# Mutating a minibinder against a Clostridium DUF2922 protein

The target was a DUF2922 domain-containing protein from Clostridium.

Target sequence: MEYTLAMNFLTESGLKTTLSVSGVKTSLTKDEVNALMDIVISKNIFETNSGDLVKKAGAQLTQRQVTKFDVA

Starting minibinder: MSESQRRALEAFIRAQPAAHKDDRREYQRRMKMLLKYALAFSEEEKREVYEVFEEAYRRAAREELGKMSRRGRRLFRKAWEVVRDAFG

All structures and binding outcomes here were computed, and only experiments could confirm them.

## 1. R24H

The first design carried R24H, in the binder's second helix, and predicted binding was essentially unchanged. R24 had rested against target E47 and formed a salt bridge with it. Histidine stayed against the same glutamate and made a hydrogen bond instead, which suggested that the charge pairing was replaceable. The starting design remained the running best.

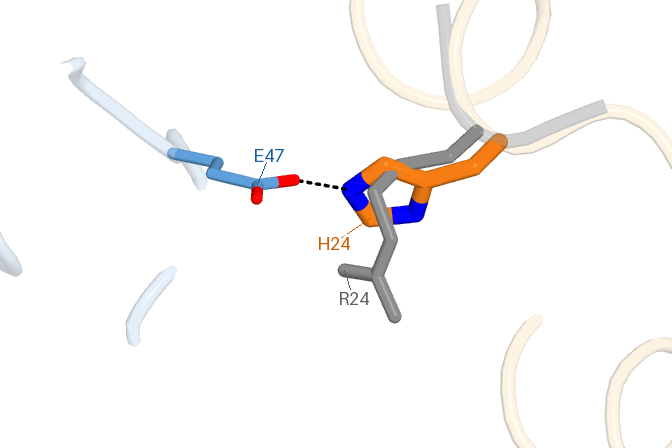
R24H beside target E47, with the old side chain in gray, the new one in orange and the target in blue. Here and below, any dashes link polar atoms that lie close in one sampled model; the text counts only contacts that most of the models share.

## 2. E51R

With E51R in helix 3, the binder was about as likely to bind as before, by the model. Neither glutamate nor arginine made steady contact with the target, which probably explained why even a charge reversal mattered so little. The mutation was not kept.

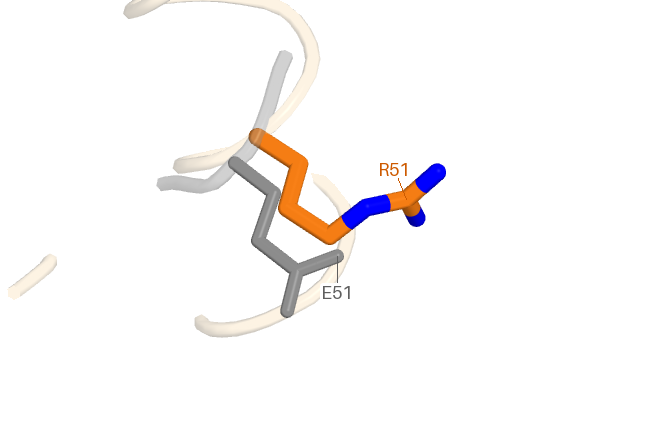
E51R, with no target residue near enough to be drawn.

## 3. V82K

V82K, in helix 4, sharply decreased predicted affinity and was discarded. Valine had sat against target K43 and I45, whereas the lysine variant could not be placed on the target with confidence. A likely reason was that a small nonpolar side chain suited I45 and the hydrocarbon stem of K43. Lysine would have brought extra length, a charge that is costly to bury, and repulsion from K43.

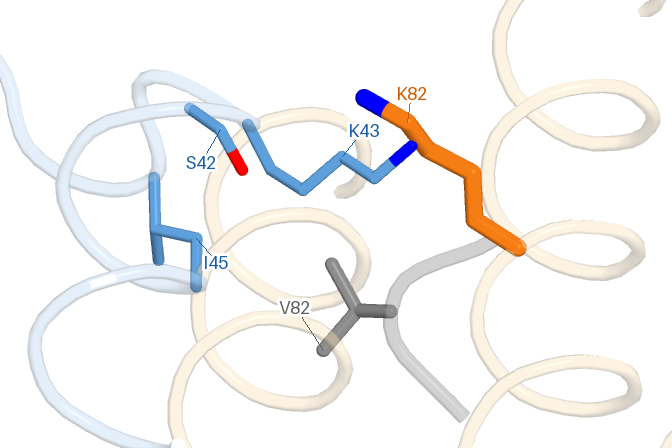
The V82K variant laid onto the earlier design's pose, with target S42, K43 and I45.

## 4. A40V and E81N

This design combined A40V in helix 2 with E81N in helix 4, and it was inferior to the running best by the score. Valine, like alanine before it, only grazed the target loop of G23, V24 and K25. E81 had lain against target K43 in a salt bridge, but the shorter, neutral asparagine hardly reached it.

Binder K78 and V82 also lost contacts with K43, and binder F41 lost its hydrogen bond to target K25. In exchange, binder R24 and Q28 bonded to the backbone of target E47, and binder D85 leaned on K43. A looser hold on K43 was a plausible cause, although this design could not separate the two mutations. Both were dropped.

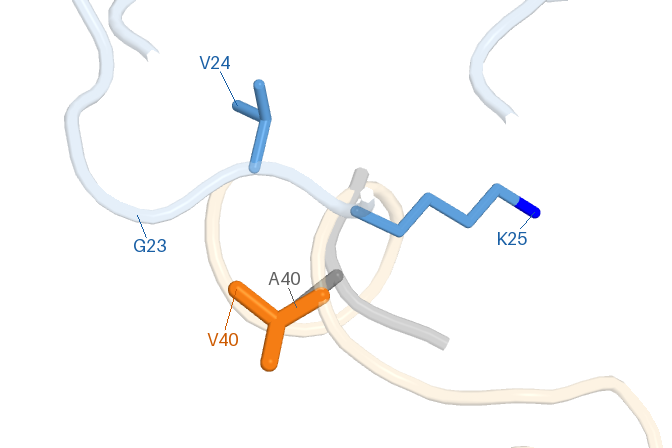
A40V next to target G23, V24 and K25.

## 5. M31I

M31I, in helix 2, made the design less likely to bind, by the model. Methionine had lain across target I45 and F46, and with isoleucine no reliable bound arrangement emerged. Both residues are hydrophobic, so shape was the more probable cause: isoleucine branches close to the backbone and lacks methionine's flexible reach. M31 stayed.

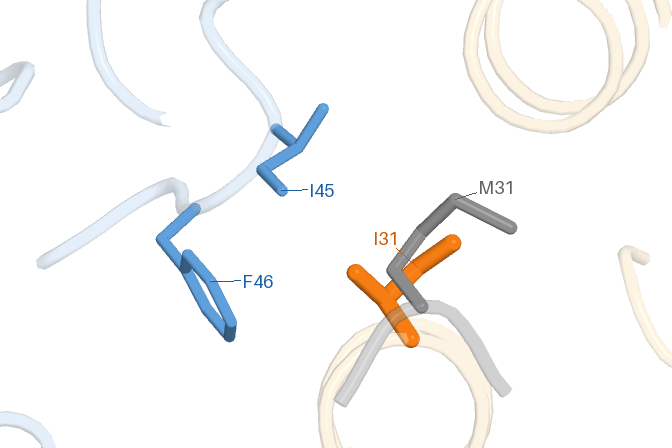
M31I with target I45 and F46.

## 6. M31Q

M31Q, at the same position, left predicted affinity about level with the running best. Glutamine held the contact with target I45, though not the one with F46. It is polar, but resembles methionine in length and flexibility. Taken with M31I, this suggested that reach and shape counted for more here than hydrophobicity. The starting design was retained.

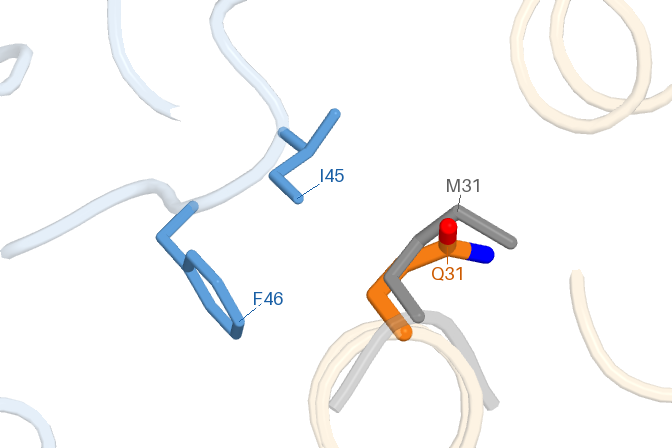
M31Q with target I45 and F46.

## 7. R24E

After the charge reversal R24E in helix 2, predicted binding was roughly unchanged. The salt bridge to target E47 disappeared, and the new glutamate found no lasting partner. Binder E81 also stopped packing against target K43. The R24 salt bridge thus appeared dispensable, as ion pairs often are when water can solvate both partners. The running best stayed the same.

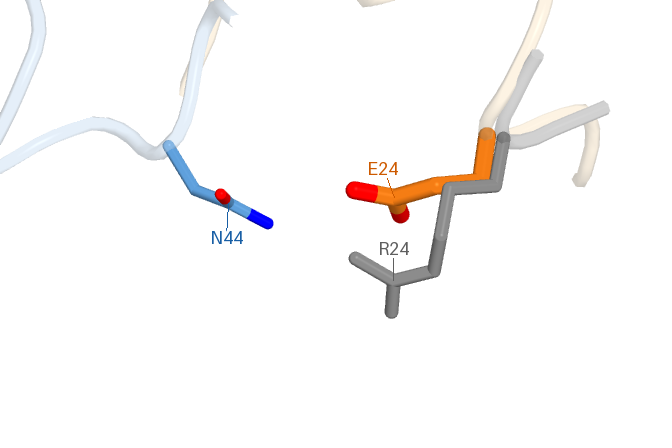
R24E near target N44, with the old binder laid onto the new pose.

## 8. K78F

Predicted binding was reduced by K78F, in helix 4. Lysine had donated hydrogen bonds to the backbone of target K43 and N44, where a target helix gives way to a loop. The variant's placement was too uncertain for its contacts to be read. Exposed carbonyls at the end of a helix suit a positive donor, and an aromatic ring presumably could not fill that role. K78 was kept.

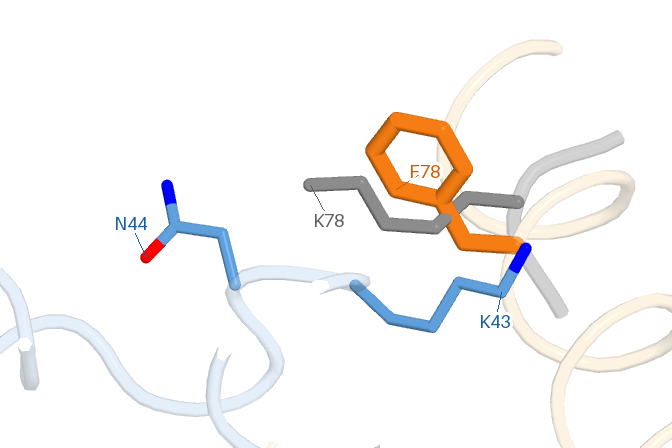
K78F beside target K43 and N44.

## 9. Q16F and Q28E

This design combined Q16F in helix 1 with Q28E in helix 2, and predicted affinity increased. Position 16 had no stable contact with the target before or after. At position 28, glutamate preserved the packing against target F46 and added a hydrogen bond to the backbone of E47, while binder K32 came away from F46.

A carboxylate is a good acceptor for a backbone amide, so the new bond may have helped. Phenylalanine could also have acted within the binder, and neither mutation was tested alone. Both were carried forward in the new running best.

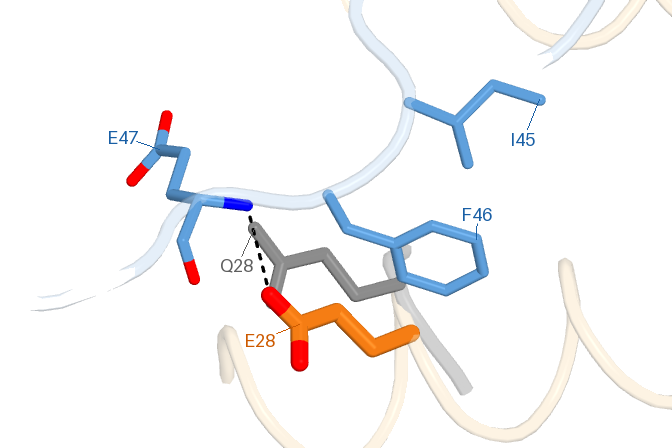
Q28E with target I45, F46 and E47.

## 10. K32T and A40D

K32T and A40D, both in helix 2, gave a design far less likely to bind, by the model. K32 had reached along a target strand, touching L19 and hydrogen bonding to the backbone of S20. The shorter threonine touched only target V21. Aspartate engaged the loop that A40 had merely brushed, contacting target V24 and bonding to the backbone of K25.

Nearby, binder L39 lost target V24, and its hydrogen bond with K25 no longer joined backbone to backbone. Binder E28 lost its bond to target E47, while binder Y27 and K36 gained contacts with target I45 and G23, respectively. Either the lost reach or the new charge beside the loop might have been responsible. Neither mutation was kept.

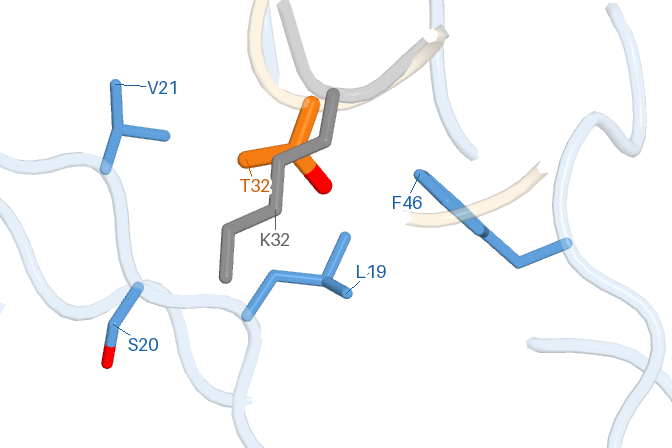
K32T with target L19, S20, V21 and F46.

## 11. D85E

D85E, in helix 4, was on a par with the running best by the score. Glutamate maintained the contact with target I39 and the salt bridge to K43, and it also lay against that lysine. Binder L35 picked up target V40, while binder K78 lost its bond to the K43 backbone. Either length of acidic side chain seemed to serve, and D85 stayed.

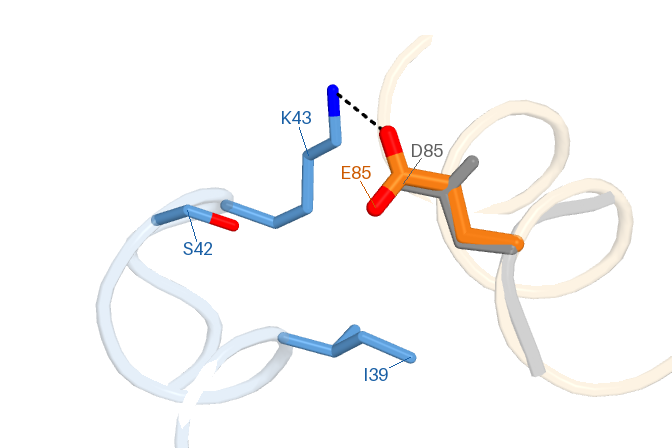
D85E with target I39, S42 and K43.

## 12. Y50K

Predicted affinity barely moved with Y50K in helix 3. Neither residue touched the target consistently. Elsewhere, binder L35 gained target I45, and hydrogen bonds from binder E28, F41 and K78 to target E47, K25 and K43, respectively, dropped out. Individual hydrogen bonds could evidently come and go without shifting the prediction. The mutation was not adopted.

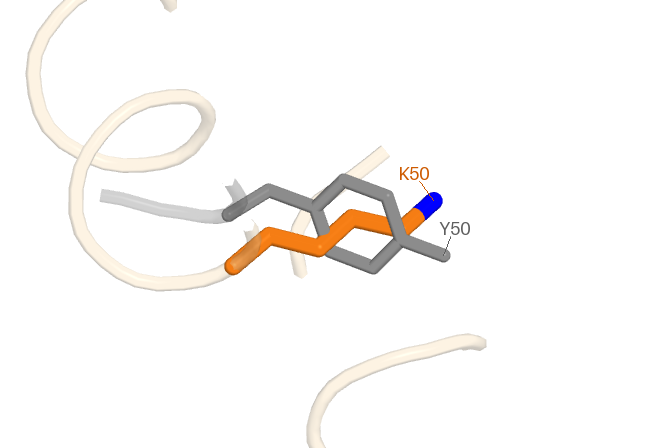
Y50K, with no target residue close enough to appear.

## 13. K21R

K21R, in helix 1, left predicted binding effectively unchanged. It preserved the positive charge at a position where neither side chain had a steady partner on the target. The running best stood.

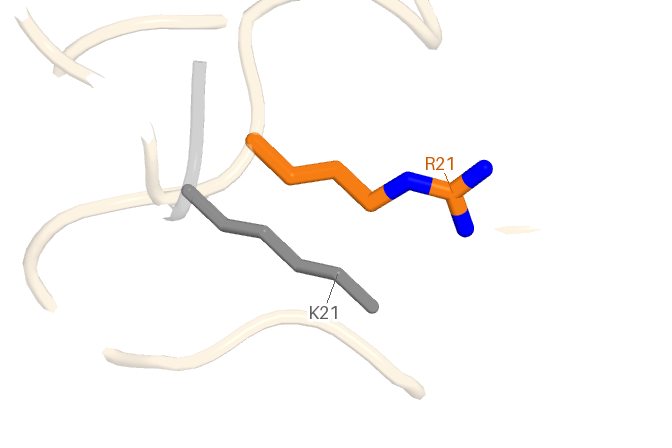
K21R, with no target residue within drawing range.

## 14. E81K

With E81K in helix 4, predicted affinity decreased. The lysine still lay against target K43, but the salt bridge had become a meeting of like charges. Binder K78 also lost its bond to the K43 backbone. This single mutation supported what the design containing E81N had only suggested, that an acid suited position 81. E81 was retained.

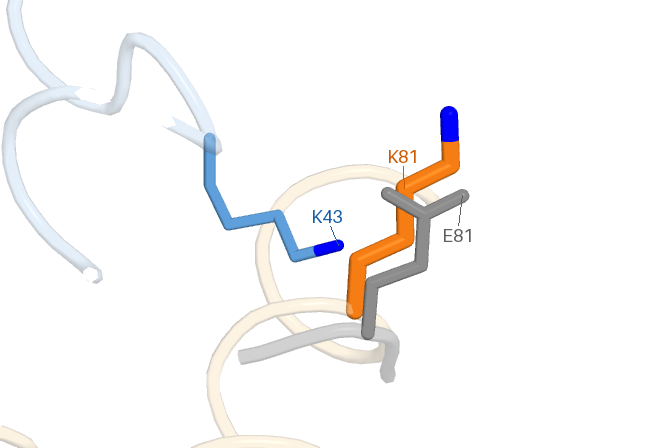
E81K beside target K43.

## 15. R24Q and L35W

R24Q and L35W were made together in helix 2, and predicted binding was greatly reduced. Glutamine exchanged the salt bridge with target E47 for simple contact and a hydrogen bond to the backbone of I45. L35 had touched target L36 and F46. Tryptophan spread over target L36, I39, V40 and I45 but lost F46, and binder Y27 also met I45.

The broader contact did not itself explain the loss. Since position 24 had tolerated histidine and glutamate, suspicion fell on a ring too bulky for this hydrophobic patch, though L35W was never tested alone. The pair was discarded.

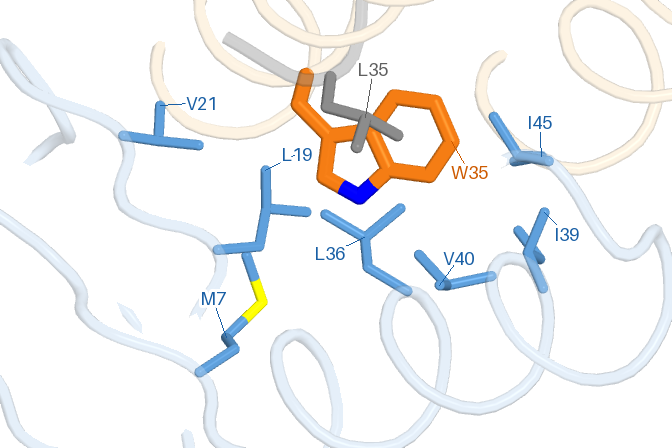
L35W among target M7, L19, V21, L36, I39, V40 and I45.

## 16. R24V and E28I

The design with R24V and E28I, both in helix 2, was inferior by the score. Valine gave up the salt bridge to target E47 and made no regular contact. Isoleucine still met target F46, but its side chain could not hydrogen bond to the E47 backbone.

Binder R74 and K78 formed salt bridges with E47 instead, K78 lost its bond to the backbone of target K43, and binder K32 regained F46. Losing a polar group at position 28 may have mattered, as may placing two beta-branched residues in one helix. Neither mutation went forward.

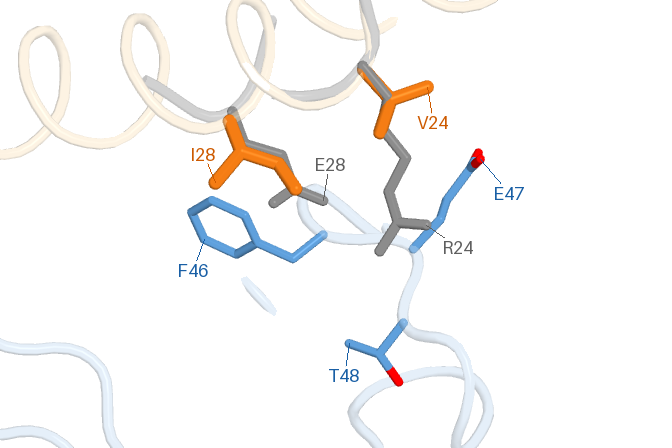
E28I and R24V with target F46, E47 and T48.

## 17. P17K

P17K, in helix 1, greatly improved predicted binding. Neither proline nor lysine made steady contact with the target. Elsewhere, binder K32 gained target V21 and F46, binder L35 gained target I45, and binder L39 lost target L5 and V21.

These shifts did not clearly account for so large a change. Proline lacks the amide hydrogen used in helical hydrogen bonding, so replacing it may have steadied helix 1 and the fold behind the binding face. This design became the running best.

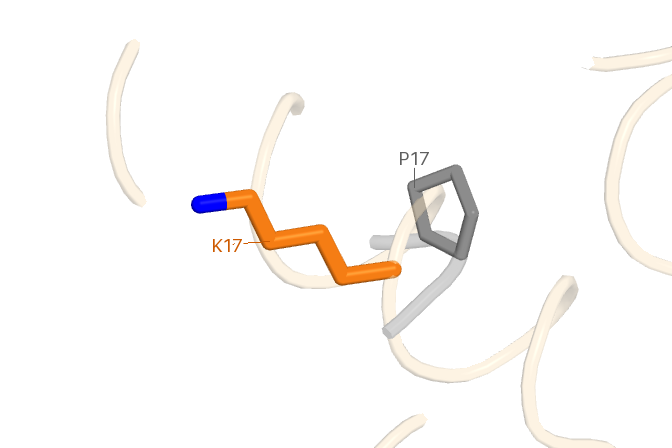
P17K, with no target residue near enough to be shown.

## 18. K21R and E44R

Adding K21R in helix 1 and E44R in helix 3 left the design about equally likely to bind, by the model. Neither position engaged the target steadily before or after, in keeping with the flat result. Neither mutation was retained.

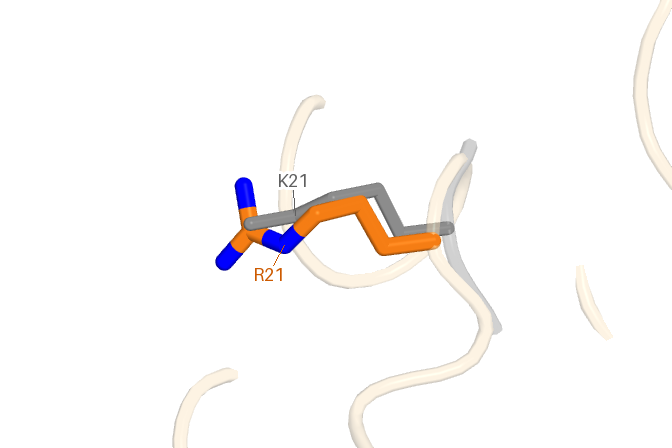
K21R, with no target residue close enough to be drawn.

## The final design

The best design overall came from design 17 and carried Q16F, P17K and Q28E. It was far superior to the start by the score, and its interface was predicted with confidence.

Final sequence: MSESQRRALEAFIRAFKAAHKDDRREYERRMKMLLKYALAFSEEEKREVYEVFEEAYRRAAREELGKMSRRGRRLFRKAWEVVRDAFG

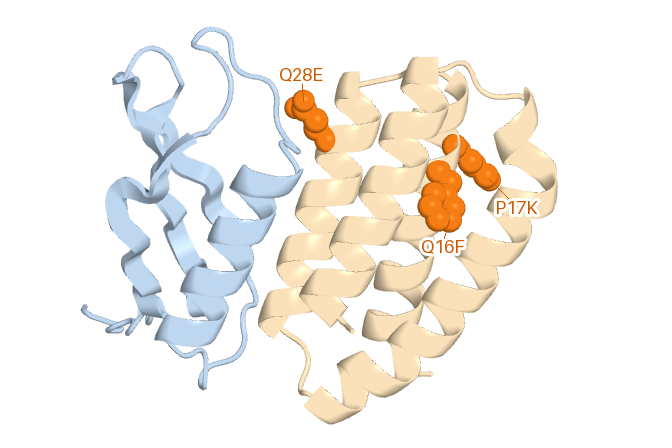
The final complex, with the target in pale blue, the binder in pale orange and the side chains changed by Q16F, P17K and Q28E as orange spheres.

## What this target wants from a binder

The predictions favored a binder that laid helix 2 across the target's hydrophobic residues. In the final design, binder M31 met target I45, binder L35 met L36, I45 and F46, and binder L39 met V24, L28 and L36. A long, flexible side chain suited position 31, whether methionine or glutamine. Binder K32 and K36 covered the target strand around V21, while the backbones of binder L39 and F41 bonded to target K25. Binder E28 combined packing on target F46 with a hydrogen bond to the E47 backbone, although its benefit was never separated from that of Q16F. Positions 36, 39 and 41 were not mutated, so their roles rested on modelled contacts alone.

On helix 4, the predictions favored surrounding target K43 with a donor for its backbone at position 78, acids at 81 and 85, and a small nonpolar residue at 82. Away from the interface, they strongly preferred lysine to proline at binder position 17. They were largely indifferent to the mutations tried at 21, 44, 50 and 51, and to the salt bridge from 24.

The predictions disfavored lysine at binder positions 81 and especially 82, phenylalanine at 78 and isoleucine at 31. With less certainty, because the mutations came in pairs, they also argued against a bulky ring at 35, a short side chain at 32, a nonpolar branched one at 28, and enlarging the alanine at 40.